Edits to a minibinder against bacterial ribonuclease HII

The target is bacterial ribonuclease HII, an enzyme that cleaves the RNA in RNA–DNA hybrids. Its sequence is: MIMTILYQNDIEFFNTHGLFAGIDEAGRGALAGPVVTAAVILNYNTLIEGINDSKLLTPKKREELYWQIVESAIDYSIVEISPAYIDRYNILRATLLGFKKAFFQLKSKPRYCLIDGRDIHSELKPYAKAIIKGDQLYASIAAASILAKVHRDKLMLAYDDIYPEYGFASNKGYGTAYHAKMICSYGLSPIHRKSFKIPEVTRS

The starting design is a helical minibinder of 75 residues: MIERIKETPETAEALRIVKQIFATKRRLNDGDITQAEYDQIMRDNRPRNRRAKDIIEIWLQENDVAFGDFLAQVQ

Co-folded model of the target and the binder:
Amino acid sequence: MIMTILYQNDIEFFNTHGLFAGIDEAGRGALAGPVVTAAVILNYNTLIEGINDSKLLTPKKREELYWQIVESAIDYSIVEISPAYIDRYNILRATLLGFKKAFFQLKSKPRYCLIDGRDIHSELKPYAKAIIKGDQLYASIAAASILAKVHRDKLMLAYDDIYPEYGFASNKGYGTAYHAKMICSYGLSPIHRKSFKIPEVTRS
Amino acid sequence: MIERIKETPETAEALRIVKQIFATKRRLNDGDITQAEYDQIMRDNRPRNRRAKDIIEIWLQENDVAFGDFLAQVQ
């Protein structure tokens, strides 16, 4: 296998700085459900084919990669930040808290992490570098995006069994026209982010 | 965590009902009941089911219990 640029960037950082985690989230823009953050320390002796930004992968491929990552990674963590926390802290602060928790829950206690995006929790700043579109640049961040996305999708499928009114199996809590219409009909559930604005339902 | 949920009669009953909700979906997926039968069961129990699942979800959020951890214990 030809070494991908994502792995090359990871390995270059590793050779310079030692063990590090890639960190990303899923579900930041959803109207319902938790935001999920993940941290991953990859094992460069076991390269995983096809690691890429989770949004560029089919659901089946994401699930295959999810298990390959959890089986071979040196370490990983997955954190759920509840709708109540999101409402209390706002979405930015809740997401940054999730990144902090994901990093500090790692058993390996790496010195460094690379975080997707532009913002870093103040307590993470000594350890972290923000990488805009990092899931397209670092294999460890891409792996974290896969873990977060697959984990959150599984949660939303289970929530669809609990709250079947909102279409969570399909929309994953995001504000589709159907989801907005059902909120008007059934009201909010306890997993709705009460601080979020509901998309306008003008086509009823 | 399951034992903590059972500490009051209200949350213990809500947990029992939520487990029934998951069990009924498994019966549908296993072919033990039809979609029409599943839909009828869910319609017949909607108010009770809604109260129970709301009680459980609020408990999880108040106690900082991840939904994924709850699922691992009840499925």

The target site includes a helical stretch bearing Leu155, Ala158, Tyr159, Asp161 and Ile162, with loop residues Tyr163, Glu165, Ser189 and Pro190 nearby. Glu80, Ser82 and Ala84 form another part of it. The binder faces this surface with its second, third and fourth helices.

All structures and binding effects described here are computed, not measured. Each trial edits the incumbent, the best design so far, and is compared with it. Edited residues are always the binder's.

Trial 1 is Gln61Lys, in the third helix. Gln61 rests against target Ser82 and Ala84 and hydrogen-bonds to the backbone of Ala84 and Pro190. Predicted affinity falls sharply. The lysine keeps only the Ala84 contact, and binder Asp54 loses its hold on target Tyr163 and Pro190. The new positive charge lies near target Lys194, so repulsion probably adds to the cost of the lost bonds.

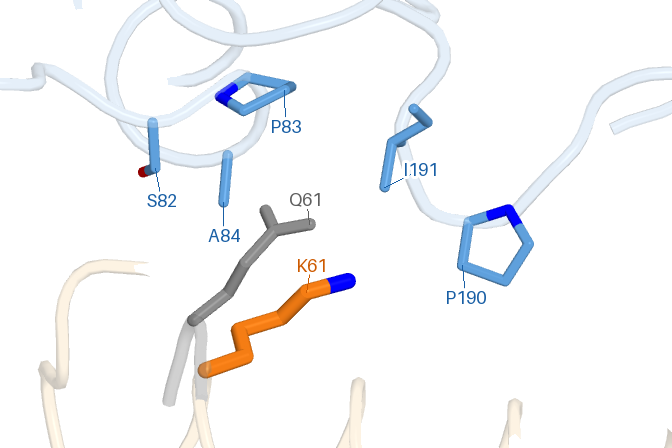
Gln61Lys near target Ser82, Ala84 and Pro190, with the old side chain gray, the new one orange and target residues blue. Here and below, any dashes link polar atoms that lie close in one sampled model; the description keeps to bonds found in a majority of the models.

Trial 2 combines Asp64Asn with Phe67His. Asp64 lies in a loop without a lasting target contact, while Phe67, in the fourth helix, covers target Leu155, Ala158, Tyr159 and Ile162 and bonds to Glu80 through its backbone. The predicted effect is strongly negative. Asn64 also stays clear of the target, and His67 reaches only Tyr159 and Ile162. A polar ring may suit this hydrophobic patch poorly, although the two edits are not separated.

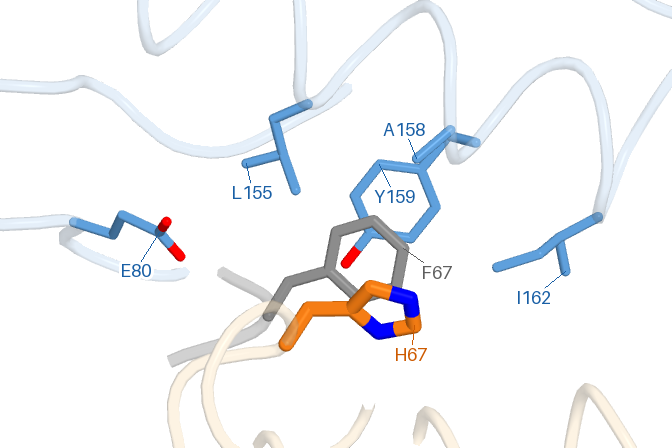
Phe67His with target Glu80, Leu155, Ala158, Tyr159 and Ile162.

Trial 3 pairs Phe22Tyr with Asp64Glu at the same loop position. Phe22, in the second helix, lies against target Ile162. The modelled interface deteriorates. Tyr22 keeps that contact, touches Asp161 and gains a hydrogen bond to the Ala158 backbone, while Glu64 makes no stable contact. These contacts do not explain the decline.

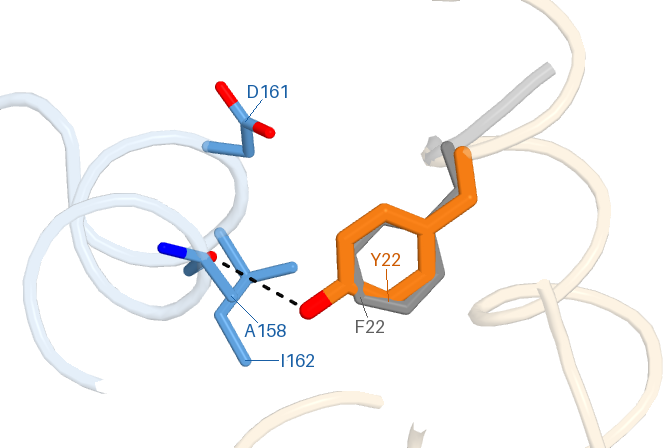
Phe22Tyr with target Ala158, Asp161 and Ile162.

Trial 4 is Ala66Asn, at a loop residue that touches target Glu80. Predicted binding is reduced. The asparagine meets the same glutamate without forming a hydrogen bond, so its polar group appears to bring no benefit.

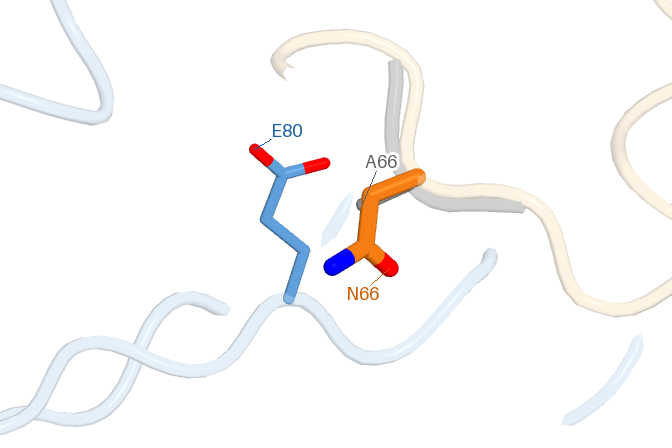
Ala66Asn beside target Glu80.

Trial 5 introduces Phe22His and Arg50Tyr. Phe22 contacts target Ile162, and Arg50, in the third helix, lies along Tyr163 and forms a salt bridge with Glu165. The predicted effect is severely negative, and the variant cannot be placed reliably on the target. Tyrosine cannot supply the salt bridge and histidine is less hydrophobic than phenylalanine, so either edit could be responsible.

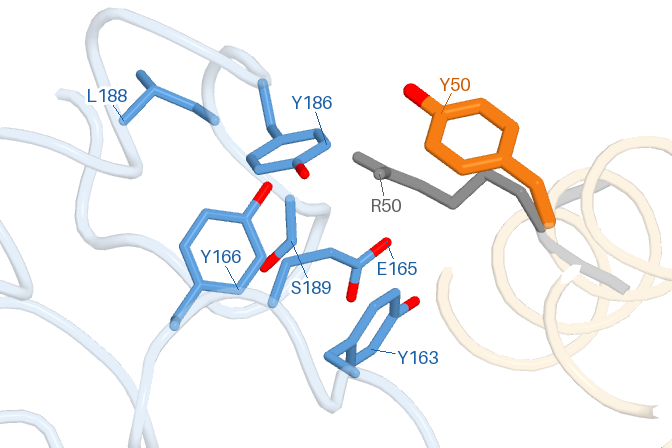
Arg50Tyr, with the variant laid onto the earlier design's pose, near target Tyr163, Glu165 and Tyr166.

Trial 6 is Phe67Ile, replacing the ring that spans the target patch from Leu155 to Ile162. Predicted binding is essentially unchanged, and the incumbent stays. Like histidine, isoleucine touches only Tyr159 and Ile162. In both variants, binder Lys25 loses its salt bridge to target Asp161 and binder Arg50 gains a bond to target Tyr166. Such similar contacts with different outcomes suggest that hydrophobic character matters more here than a ring, though the histidine variant also carries Asn64.

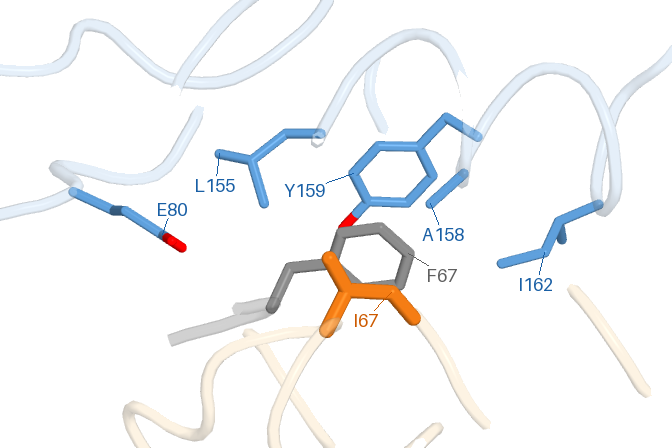
Phe67Ile with target Leu155, Ala158, Tyr159 and Ile162.

Trial 7 joins Asp64Glu, at the loop position that has no regular partner, to Leu71Tyr. Leu71, in the fourth helix, sits against target Ala158. Predicted affinity falls. Tyr71 still touches only Ala158, and Glu64 again finds no partner. The larger ring may fit less well, but the loop edit could also contribute.

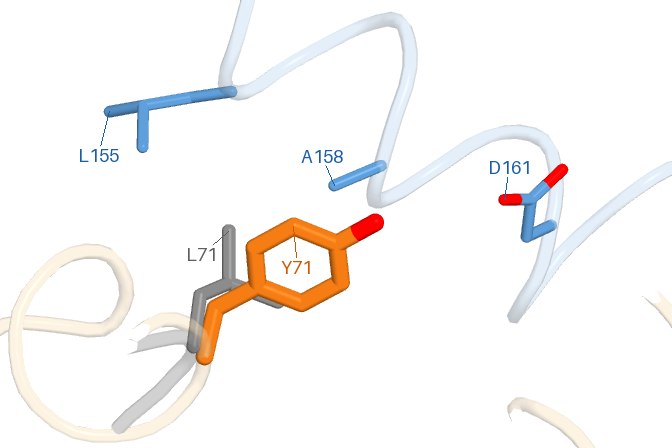
Leu71Tyr with target Leu155, Ala158 and Asp161.

Trial 8 combines Ile58Arg and Ala66Tyr. Ile58, in the third helix, contacts target Pro190, and Ala66 contacts Glu80. The modelled interface deteriorates greatly, leaving no dependable binding pose. A charge against the proline or a bulky ring in place of alanine could each be disruptive, and the trial does not distinguish them.

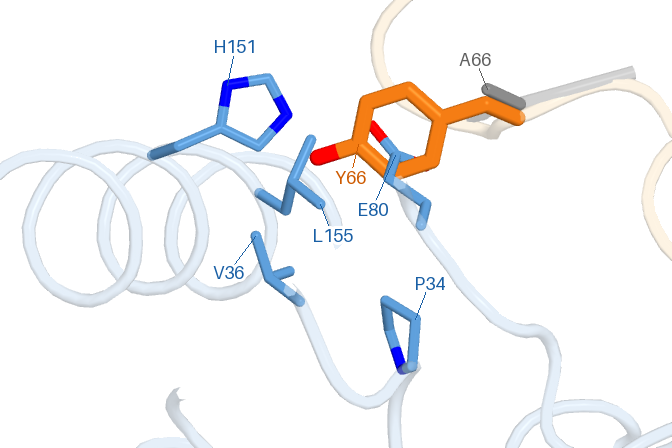
Ala66Tyr, with the variant superimposed on the earlier design's pose, near target Glu80, His151 and Leu155.

Trial 9 is Leu71Phe alone, at the leucine that meets target Ala158. The predicted effect is negative. Phenylalanine, like tyrosine, gains no further partner. The two results suggest that leucine fits this spot better than an aromatic ring.

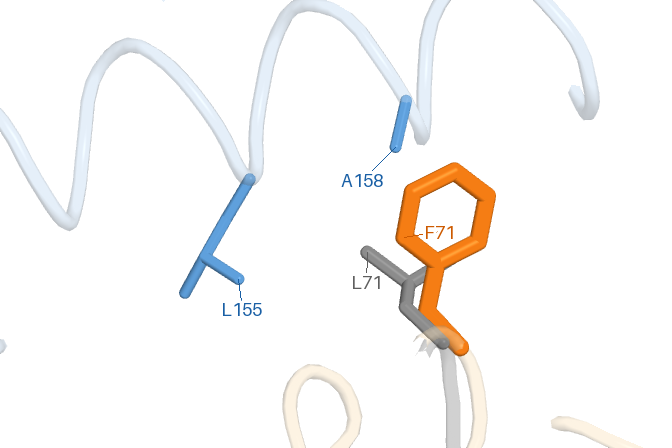
Leu71Phe with target Leu155 and Ala158.

Trial 10 makes two edits in the third helix, Glu57Asp and Gln61Arg. Glu57 hydrogen-bonds to target Tyr159 and lies against Pro190 and Ile191, while Gln61 bonds to the backbone of Ala84 and Pro190. Predicted affinity falls steeply, and the binder's placement becomes uncertain. Arginine may meet the repulsion inferred for lysine at 61, although the shorter acid at 57 could share the blame.

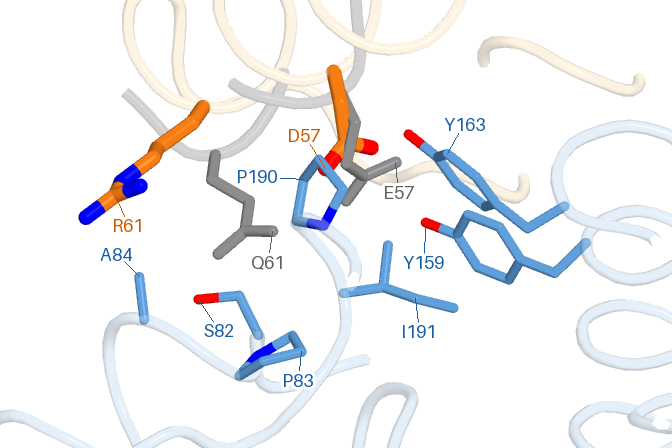
Glu57Asp and Gln61Arg near target Ser82, Ala84, Tyr159 and Pro190.

Trial 11 pairs Lys53Gln with Gln61Glu. Lys53, in the third helix, lies against target Ile162 and Tyr163 and hydrogen-bonds to both, while Gln61 touches Ser82, Ala84 and Pro190. Predicted binding is improved, and the variant becomes the incumbent. Gln53 keeps the packing without the bonds, and Glu61 hydrogen-bonds to Ser82 while still touching Ala84. Binder Ile21, Phe22 and Arg46 gain contacts with target Ile162, Ala158 and Tyr186, respectively. An acid at 61 plausibly suits the neighborhood of target Lys194, but neither edit can be credited alone.

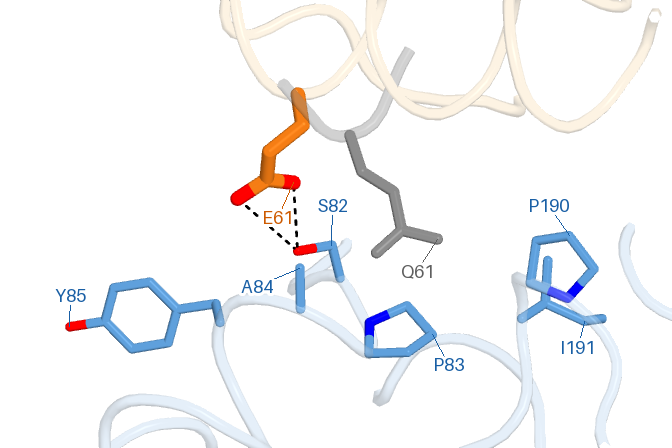
Gln61Glu with target Ser82, Ala84, Tyr85 and Pro190.

Trial 12 is Glu57Ser. In the new incumbent, Glu57 bonds to target Tyr159 and touches Ile191. The modelled interface deteriorates. Serine reaches only Pro190, and binder Arg46 loses contact with target Tyr186. In this setting, the likely cost is a hydrogen bond given up with nothing to replace it.

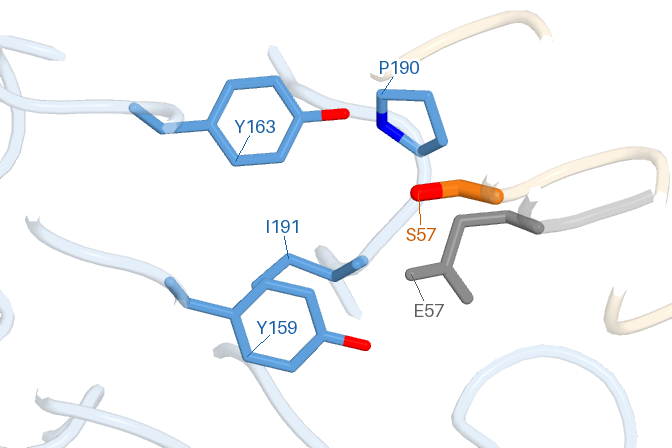
Glu57Ser with target Tyr159, Tyr163, Pro190 and Ile191.

Trial 13 is Gln53Ala, shortening a side chain that lies against target Ile162 and Tyr163. Predicted affinity rises, and the edit is carried forward. Alanine retains both contacts, and the backbone at binder positions 53 and 54 now hydrogen-bonds to Tyr163. Binder Arg46 also bonds to target Tyr186. A small, helix-favoring residue probably lets the third helix settle more snugly against the tyrosine.

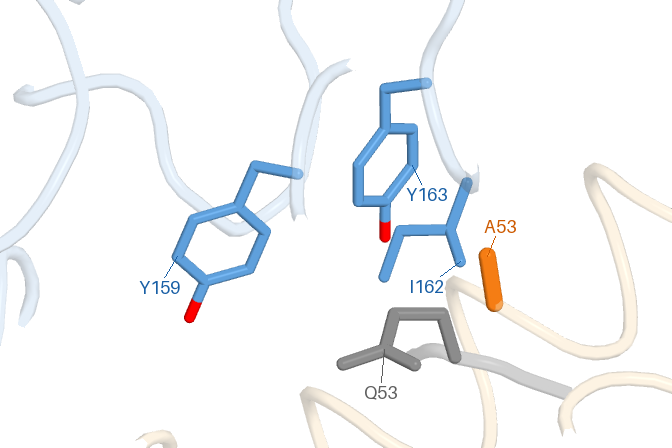
Gln53Ala with target Tyr159, Ile162 and Tyr163.

Trial 14 repeats Ala66Asn on the current incumbent, where the alanine still touches target Glu80. Predicted binding stays about level, and alanine is retained. Asn66 again contacts Glu80 without bonding to it. Binder Arg50 gains target Ser189 while binder Phe22 loses target Ala158, an exchange that does not clearly explain why the edit is better tolerated than in trial 4.

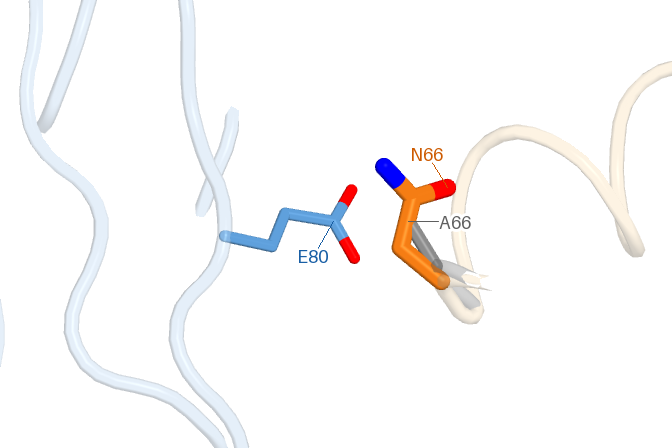
Ala66Asn next to target Glu80.

Trial 15 combines Arg46Ala and Glu57Ser, both in the third helix. Arg46 hydrogen-bonds to target Tyr186, and Glu57 bonds to Tyr159 while touching Tyr163, Pro190 and Ile191. The predicted effect is positive, and both edits are kept. Ala46 makes no persistent contact, but Ser57 now hydrogen-bonds to Tyr163 and rests on Pro190. Binder Arg50 gains target Ser189, and binder Ile58 touches target Pro190. The serine lacks this bond in trial 12, so its value may depend on alanine at 53, at 46 or at both. The contribution of Arg46Ala is not isolated.

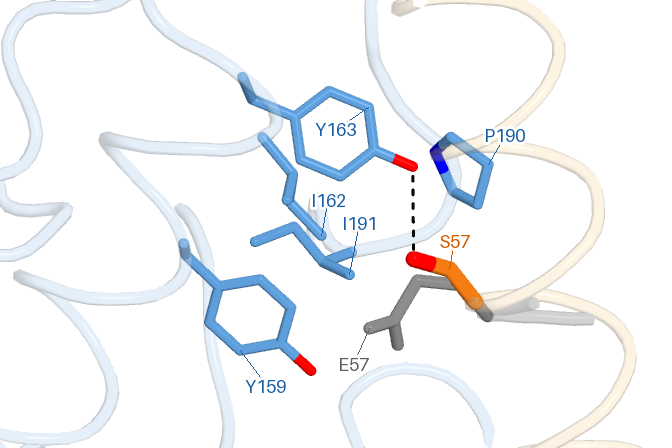
Glu57Ser among target Tyr159, Ile162, Tyr163 and Pro190.

The trial 15 variant is the best design overall, with a confidently modelled interface and predicted binding far better than at the start. Its net edits are Arg46Ala, Lys53Ala, Glu57Ser and Gln61Glu, and its sequence is: MIERIKETPETAEALRIVKQIFATKRRLNDGDITQAEYDQIMRDNAPRNRRAADIISIWLEENDVAFGDFLAQVQ

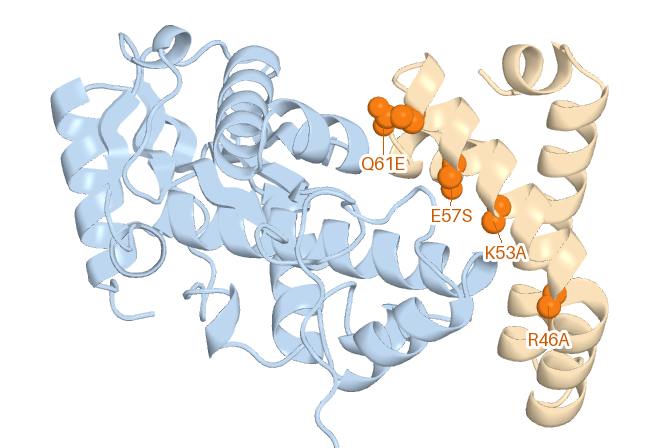
The final complex, with the target pale blue, the binder pale orange and side chains that differ from the start shown as orange spheres.

For this target, the predictions favor hydrophobic cover of the helix from Leu155 to Ile162, supplied by binder Ile21, Phe22, Phe67 and Leu71, with Lys25 pairing with target Asp161 at its edge. Isoleucine is tolerated at 67, while leucine is preferred to an aromatic ring at 71. Around target Tyr163 and Pro190, they favor a small residue at 53, hydrogen bonding from Asp54 and nonpolar packing from Ile58. Serine at 57 is favored only in the design that also has Ala46 and Ala53. The best model keeps Arg50 paired with target Glu165, places an acid at 61 beside target Ser82, and retains Ala66 and the backbone bonds from 67 and 68 to target Glu80.

The predictions argue most clearly against a positive charge at 61. Histidine at 22 or 67, tyrosine at 22, 50 or 66, aspartate at 57, arginine at 58 and edits at 64 appear only in unfavorable pairs, so they warrant caution even though their individual costs are unknown.